A minibinder against a Planctomycetota branched-chain-amino-acid transaminase

The target was a branched-chain-amino-acid transaminase from Planctomycetota, and the sequence used may be one domain of the enzyme.

Target sequence: MTVIISDYKQNPHEPTAGHKTINYFNRLLALQQAQLKQAGEALWFTTANHLAEGCISNVFLVHNEVLLTPPLATPVLPGIIRKLVLELAGQNGIKAEEKPLTIQDLLQASEVFLTNSIMEIMPVTRIEKHAVGNEKPGPTCQKMHDLYQSAVAAECQKEQEP

The binder was a helical miniprotein of 67 residues.

Starting design: SRYIERIARVLRDLIETADPEFAAAARDLLEGLEKAVRDGELTQPDINYFAGAATLLRQAAEERRRQ

The two are predicted to dock like this:
């Protein structure tokens, strides 16, 4: 998947419901801009220049086989797939950290992937004109995808959770 | 594909459970998706757009219900 960087910034000190409709509208506009550029998502940064999330996705970076994702306090949405990726990493000996991330961290990452409930785990191969790694899904993203699929398959076999 | 089915499920749930303005928006979006499927005109960016629009609409509807 190709992504763009949103022209909009996320304000980490803007907590109120009074801005929710404007925030969703700006996310929809950024997603339309991504679509017009043949991209699947737009990444947002806070006004403090910290990487936050996509319009509808959480974001993970890979540095030296360590998973990195912005902390919930950035703020980011507490996505269900984001949480499951962190849990699976811990259960399978994959190092993961939640910490503030910059544009430099994003551009230096060997792998980038997005998480949401519809696309599950989606590798990012290009950010604007920047190729991520070799412009192909990386081995850590593939491992997390395989672990996720196995966890979903085990849950479906139990058939106790409609 | 499985993504199209998931998007449609989100939209049908909104049609049934959300306030009238969100249900109407979900109905329009579902009609657009179904038309694009019939016409064979869905690219991957189009699928991502429908996924995004459905997700954002659901989030807005959920936030309204909490108020």
């Amino acid at each position: 998947m190709t992504v763009i960087i949103s022209d909009y910034k996320q304000n980490p000190h803007e907590p109120t419901a009074g801005h929710k409709t404007i925030n969703y509208f700006n996310r929809l506009l950024a997603l339309q801009q991504a679509q017009l550029k043949q991209a699947g998502e737009a990444l947002w940064f806070t006004t403090a220049n910290h990487l936050a999330e996509g319009c509808i996705s959480n974001v993970f970076l890979v540095h030296n086989e360590v998973l990195l994702t912005p902390p919930l306090a950035t703020p980011v949405l507490p996505g269900i797939i984001r949480k499951l990726v962190l849990e699976l990493a811990g259960q399978n000996g994959i190092k993961a950290e939640e910490k503030p991330l910059t544009i430099q961290d994003l551009l230096q990452a060997s792998e980038v992937f997005l998480t949401n409930s519809i696309m599950e785990i989606m590798p990012v191969t290009r950010i604007e004109k920047h190729a991520v790694g070799n412009e192909k899904p990386g081995p850590t993203c593939q491992k997390m995808h395989d672990l996720y699929q196995s966890a979903v398959a085990a849950e479906c076999q139990k058939e106790q959770e409609p | 594909s499985r993504y199209i089915e998931r998007i449609a499920r989100v939209l049908r749930d909104l049609i049934e459970t959300a306030d009238p303005e969100f249900a109407a928006a979900a109905r329009d979006l579902l009609e657009g998706l179904e038309k694009a499927v019939r016409d064979g005109e869905l690219t991957q960016p189009d699928i991502n757009y429908f996924a995004g629009a459905a997700t954002l609409l659901r989030q807005a509807a959920e936030e309204r219900r909490r108020q």

The site on the target included a helical stretch bearing K20, Y24, R27, L28, L31, Q32 and Q35, and the loop just after it, Q38 to G40. It also took in the loop residues C55 and I56 and a further loop running from N116 to E120. All structures and all changes in binding described here came from computation, and none was checked by experiment.

Each trial introduced one or two substitutions into the baseline, meaning the best design up to that point, and was compared with it. The first baseline was the starting design, which could not be placed on the target with confidence. Substitutions always refer to the binder.

Trial 1. R58A, in helix 3, was predicted to be neutral. The alanine formed no lasting contact with the target, and the starting design offered no reliable binding geometry to compare it with. Removing this long, positively charged side chain made no evident difference, and R58 was retained.

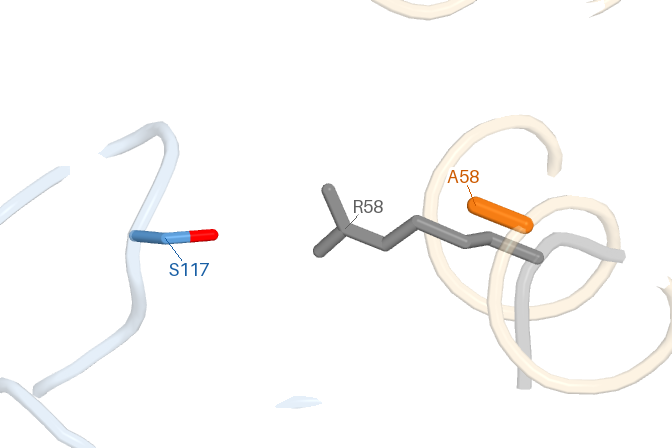
R58A near target S117, with the old side chain in gray, the new one in orange and target residues in blue. The close-ups each come from a single predicted structure, whose polar contacts are dashed; the discussion ignores those that don't recur across predictions.

Trial 2. T55L, also in helix 3, was predicted to boost binding. The design now had a defined position on the target, with the leucine lying against target N116 and I118. Threonine is short, polar and branched close to the backbone, whereas leucine reaches farther and is better suited to a helix. It probably gave the binder a nonpolar anchor beside I118. T55L entered the baseline.

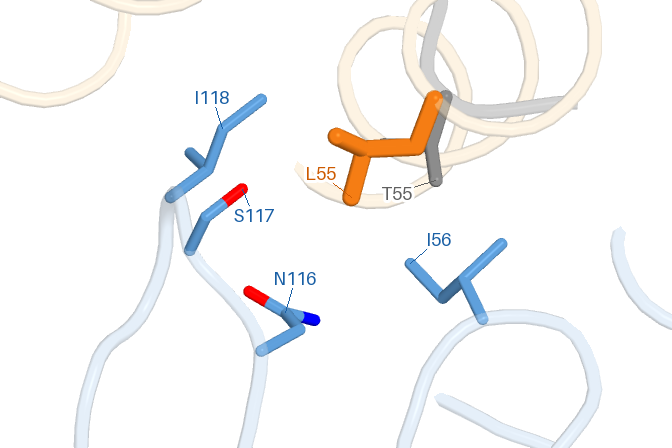
T55L with target I56, N116, S117 and I118.

Trial 3. With D46L in helix 3, predicted binding was unchanged. The aspartate had formed a hydrogen bond with target Q35, and the leucine rested against that same glutamine, while binder L55 gained contact with target I56. A glutamine offers both a polar tip and a short aliphatic stem, so one kind of contact may have made up for the other. The baseline kept D46.

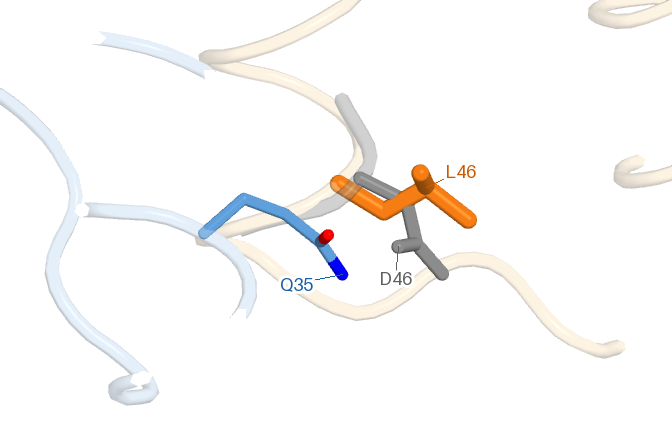
D46L beside target Q35.

Trial 4. For R6Y/A53F, predicted affinity was far lower, and the binder could no longer be placed reliably. Binder R6, in helix 1, had formed a salt bridge with target E120 and a hydrogen bond to the backbone of target I118, and it lay against both residues. Tyrosine has no charge with which to replace that salt bridge. Binder A53, in helix 3, had only grazed target L28 and L31, and there may have been no room for a phenyl ring. Either substitution could have caused the loss, and both were dropped.

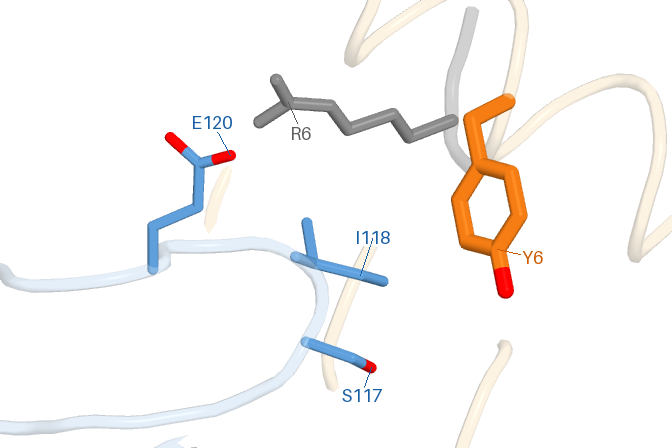
R6Y with target S117, I118 and E120.

Trial 5. Y49W/G52L, both in helix 3, was predicted to be strongly deleterious. Binder Y49 had lain along the target helix, touching L28, L31, Q32 and Q35, while G52 made only glancing contact with target L31 and I56. The variant had no well-defined binding position. Both substitutions added bulk where the binder helix approached the target, so crowding was a plausible cause, although it could not be assigned to either one. The baseline stayed as it was.

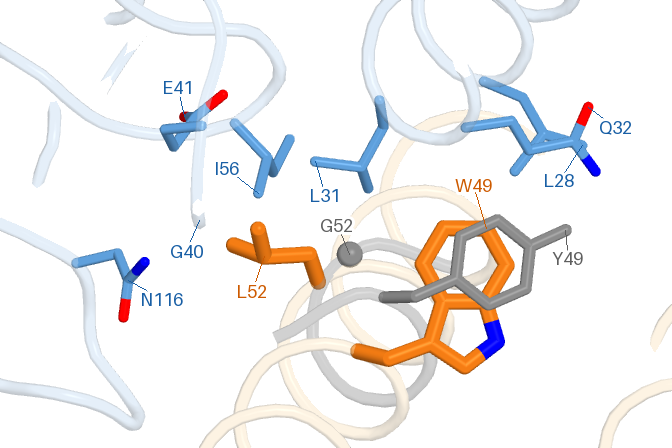
Y49W/G52L with target residues including L28, L31, Q32 and I56.

Trial 6. Predicted binding was greatly reduced by I7K/P45N. Binder I7, in helix 1, had rested on target I118, and P45, near the start of helix 3, had sat against target Q35 and Q38. After the change, the model gave no dependable arrangement of the complex. Both nonpolar side chains had become polar, and a lysine next to I118 may have been costly because its charge needs water or an acidic partner. The two effects were not separated, and neither substitution was kept.

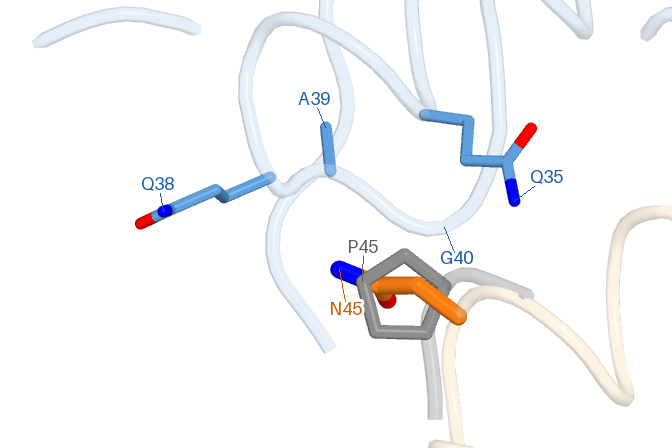
P45N with target Q35, Q38, A39 and G40.

Trial 7. N48Q/L56A, in helix 3, was predicted to diminish binding, and the binder's placement became uncertain. Binder N48 had nestled against target G40 and formed a hydrogen bond to its backbone. Glutamine carries the same amide one carbon farther out, which may have spoiled that close fit. Binder L56 had contacted target R27, L28 and I56, and alanine would leave much of that surface uncovered. Either explanation was possible, and the pair was discarded.

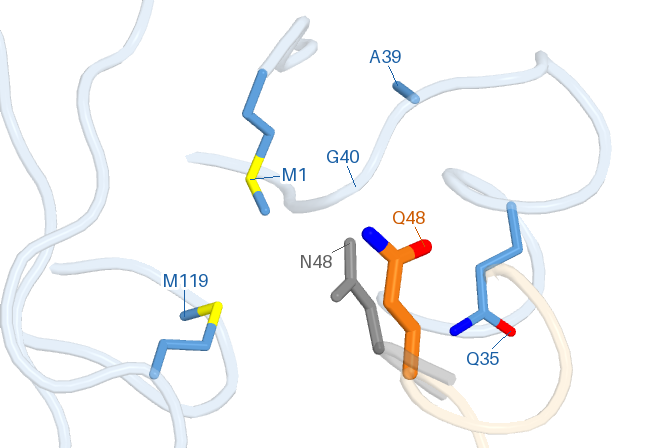
N48Q with target residues including Q35, A39, G40 and M119.

Trial 8. R6V/A60S gave weaker predicted binding, with no reliable position for the binder. Valine at position 6 could supply neither the salt bridge to target E120 nor the hydrogen bond to the I118 backbone. Binder A60, in helix 3, had touched target Y24, and serine made that contact point more polar. Together with trial 4, this suggested that the arginine mattered, though both of its replacements came with a second substitution. R6 and A60 remained.

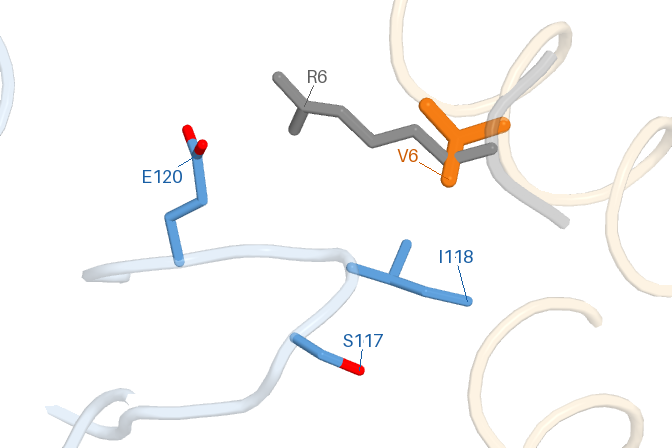
R6V with target S117, I118 and E120.

Trial 9. Y3F/R58W left predicted affinity about the same. In helix 1, Y3 had contacted target I118, M119 and M122, and phenylalanine kept only the methionines. Binder R58 had formed a hydrogen bond with target S117 in this baseline, whereas tryptophan found no steady partner. Elsewhere, binder L55 picked up target I56 and binder E63 picked up target K20. The tyrosine hydroxyl and the bond to S117 both seemed dispensable, unless these gains masked their loss. The pair was not adopted.

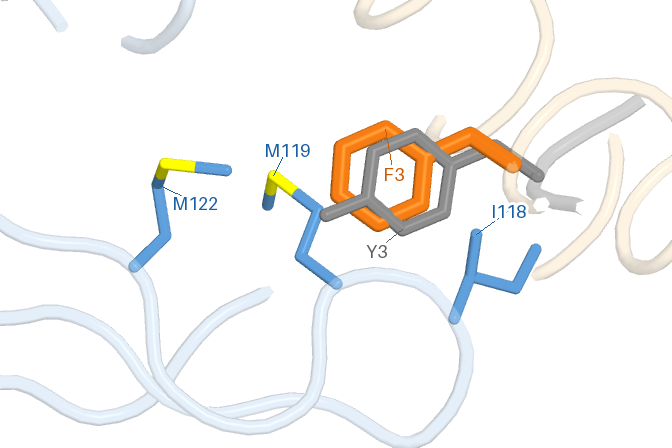
Y3F with target I118, M119 and M122.

Trial 10. The charge reversal E62K, in helix 3, was predicted to be neutral. Neither the glutamate nor the lysine made a persistent contact with the target. The position probably faced solvent, where either charge is easily accommodated, and E62 was left in place.

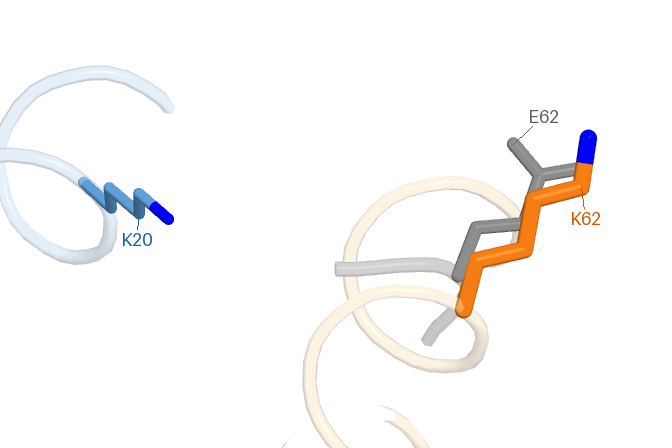
E62K near target K20.

Trial 11. With Y49F/Q59A, both in helix 3, predicted affinity was higher. Phenylalanine kept the tyrosine's contacts with target L28, L31, Q32 and Q35. At position 59, the backbone hydrogen bond with target Y24 was lost, but alanine still touched that tyrosine, and binder L55 gained contact with target I56. Removing the hydroxyl at position 49 may have suited the leucine-rich surface while preserving the size of the ring. This trial alone could not divide the credit, and both substitutions were carried forward.

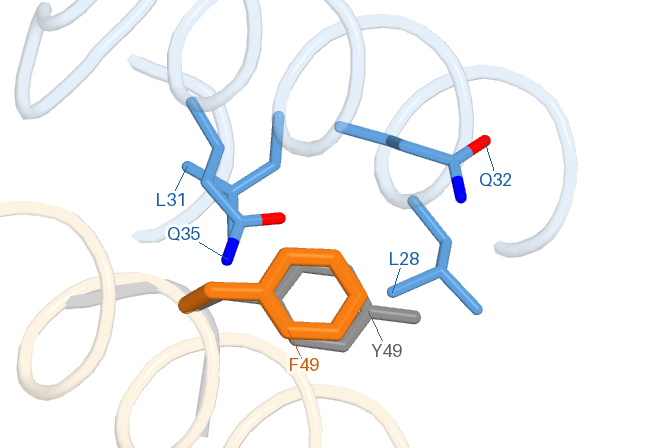
Y49F with target L28, L31, Q32 and Q35.

Trial 12. I7L/E63M was predicted to be deleterious. Leucine at position 7 still contacted target I118, as isoleucine had, though with a different shape. Binder E63, late in helix 3, had lain against target K20, and methionine did not hold on to it. A negative charge near that lysine may have been useful, although no salt bridge was seen, and a poorer fit at position 7 could not be excluded. The baseline kept I7 and E63.

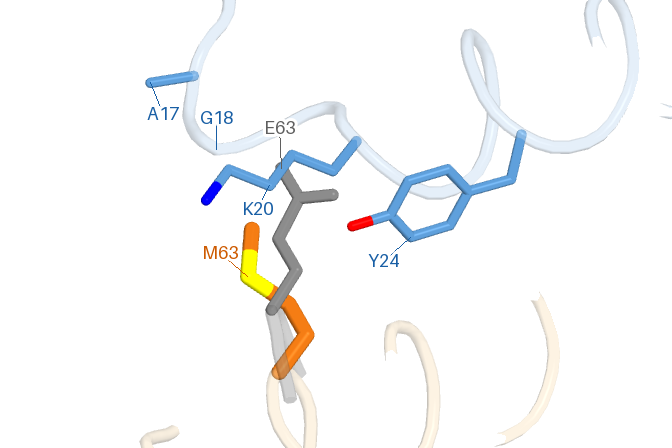
E63M with target A17, G18, K20 and Y24.

Trial 13. Predicted binding was weaker for P45S/L55I, and the complex lost its defined geometry. Binder P45 had contacted target Q35 and Q38, and serine offered them less nonpolar surface. Binder L55 had spanned target I56, N116 and I118. Isoleucine is just as hydrophobic, but it branches next to the backbone like the original threonine and may not have reached the same space. The cause was not isolated, and both substitutions were set aside.

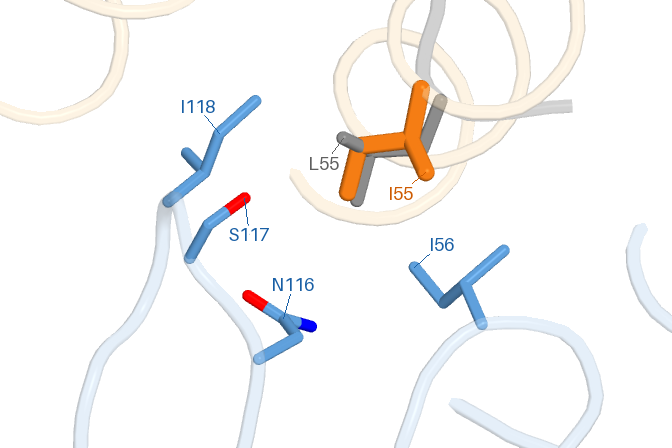
L55I with target I56, N116, S117 and I118.

Trial 14. N48K/L55N was predicted to diminish binding sharply, and no trustworthy placement remained. Binder N48 had sat close against target G40, where a long, charged lysine might be hard to fit. Asparagine at position 55 was roughly the shape of leucine, but it would put a polar amide between target I56 and I118, whose side chains cannot form hydrogen bonds. Both changes could have contributed, and neither was retained.

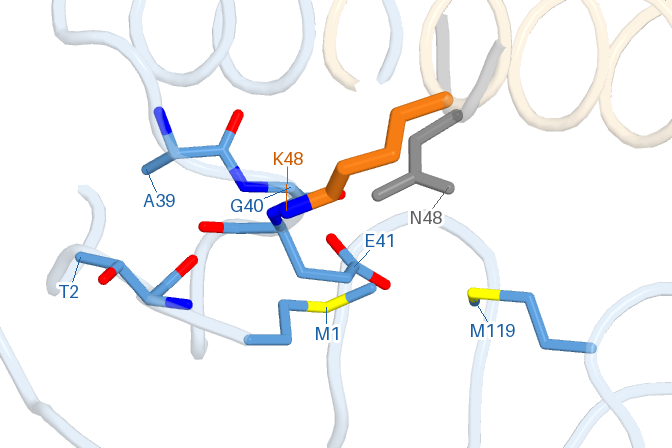
N48K, with the variant laid onto the earlier design's pose, shown with target residues including A39, G40, E41 and M119.

Trial 15. For L55F/L56I, predicted affinity was lower. Phenylalanine still contacted target I56, N116 and I118, and isoleucine kept the leucine's contacts with target Y24, R27, L28 and I56. However, binder A51 lost touch with target I118. The larger ring or the altered branching may have shifted helix 3 off its seat, which would mean that touching the same residues was not enough without the same fit. Both leucines stayed.

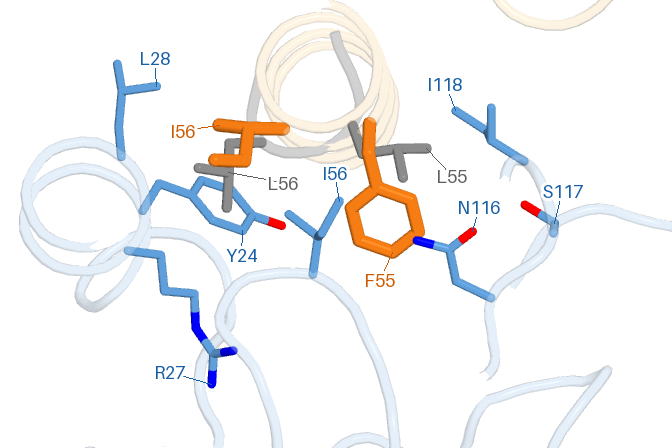
L55F/L56I with target residues including Y24, R27, L28, I56, N116 and I118.

Trial 16. Predicted binding was greatly improved by Y3P/P45V. Proline at position 3 touched only target M119, giving up the tyrosine's contacts with I118 and M122. Valine at position 45 kept the contacts with target Q35 and Q38. Elsewhere, binder I47 and A51 both gained contact with target M119. Removing the bulky ring may have let that methionine settle against helix 3, and proline is usually tolerated in the first turn of a helix. Valine also kept position 45 nonpolar, unlike the asparagine and serine tried earlier. Their separate contributions were unknown, and both joined the baseline.

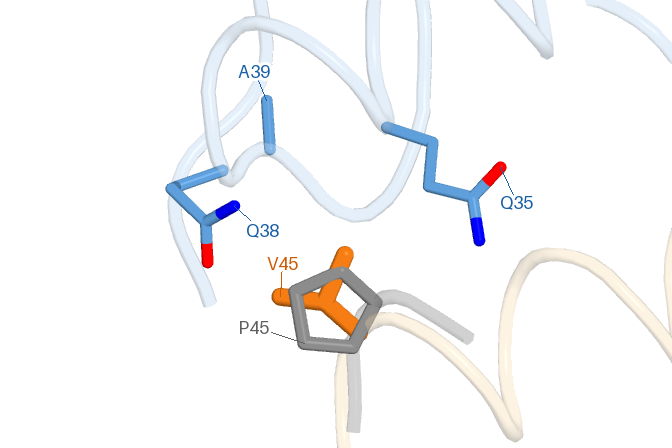
P45V with target Q35, Q38 and A39.

Trial 17. A59Q, which restored the original residue, left predicted binding unchanged. Alanine had contacted target Y24, whereas the glutamine now lay against target L77. The position appeared to accept either side chain. This suggested that Y49F accounted for the gain in trial 11, although the baseline had changed in the meantime. A59 was kept.

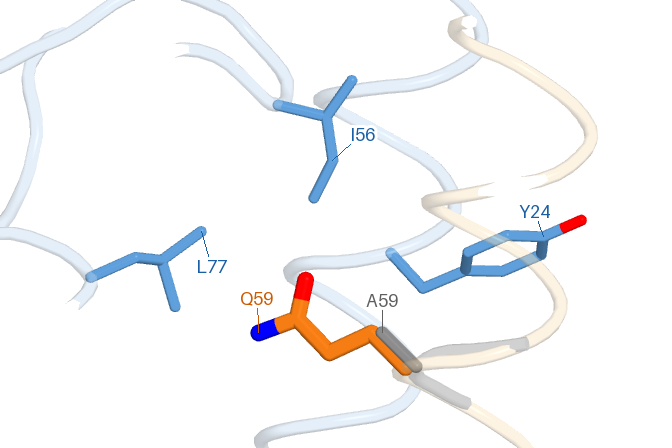
A59Q with target Y24, I56 and L77.

Trial 18. A51K, in helix 3, gave much weaker predicted binding. The alanine had been tucked against target I118 and M119, and with lysine the binder could not be positioned with confidence. As this was a single substitution, the loss could be assigned to position 51. A long, charged side chain probably found neither room nor a polar partner against these hydrophobic residues. The baseline retained A51.

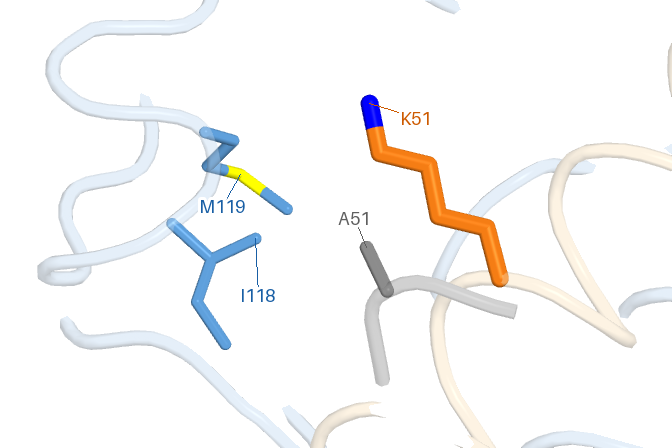
A51K with target I118 and M119.

Trial 19. I47L/A54S, both in helix 3, was predicted to be beneficial. Leucine contacted target M119 as isoleucine had, and serine, like alanine, only brushed target I118. The contacts therefore did not explain the gain. Leucine might have fitted the methionine better or favored the helix, but neither substitution was tested alone. Both were carried forward.

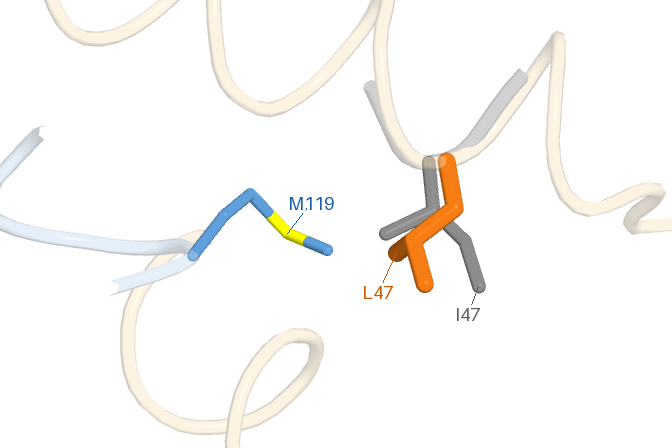
I47L beside target M119.

The design from trial 19 was the best overall. It carried Y3P/P45V/I47L/Y49F/A54S/T55L/Q59A, its predicted binding was far stronger than that of the starting design, and its interface was modelled with confidence.

Final design: SRPIERIARVLRDLIETADPEFAAAARDLLEGLEKAVRDGELTQVDLNFFAGASLLLRAAAEERRRQ

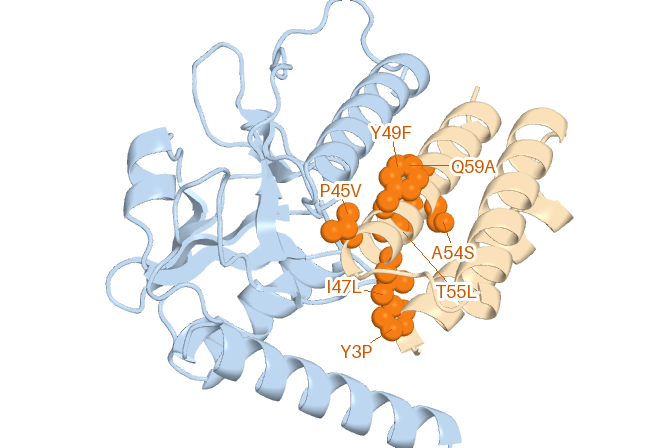
The final complex, with the target in pale blue, the binder in pale orange and the side chains that differ from the start as orange spheres.

The predictions favored a binder that laid helix 3 between the target helix and the loop bearing I118 and M119, using nonpolar side chains of closely matched size. The clearest preferences, each seen with a single substitution, were leucine over threonine at binder position 55, against target I56, N116 and I118, and alanine over lysine at position 51, against I118 and M119. The favored design also presented F49 and L56 to the target helix around L28, and V45 to Q35 and Q38. Binder P3, I7 and L47 covered the I118 and M119 surface, and A60 touched Y24.

Polar residues framed this core. Binder R6 paired with target E120 and the I118 backbone, N48 fitted against G40, and E63 lay against K20. Every variant that replaced one of these had weaker predicted binding, though always alongside another substitution. Positions 46, 58, 59 and 62 tolerated the alternatives tried.

The predictions argued most clearly against a long, charged side chain at position 51. On the less certain evidence of paired substitutions, they also disfavored added bulk at 49, 52 and 53, polar residues at 7, 45 and 55, and any change to the shape of the leucines at 55 and 56.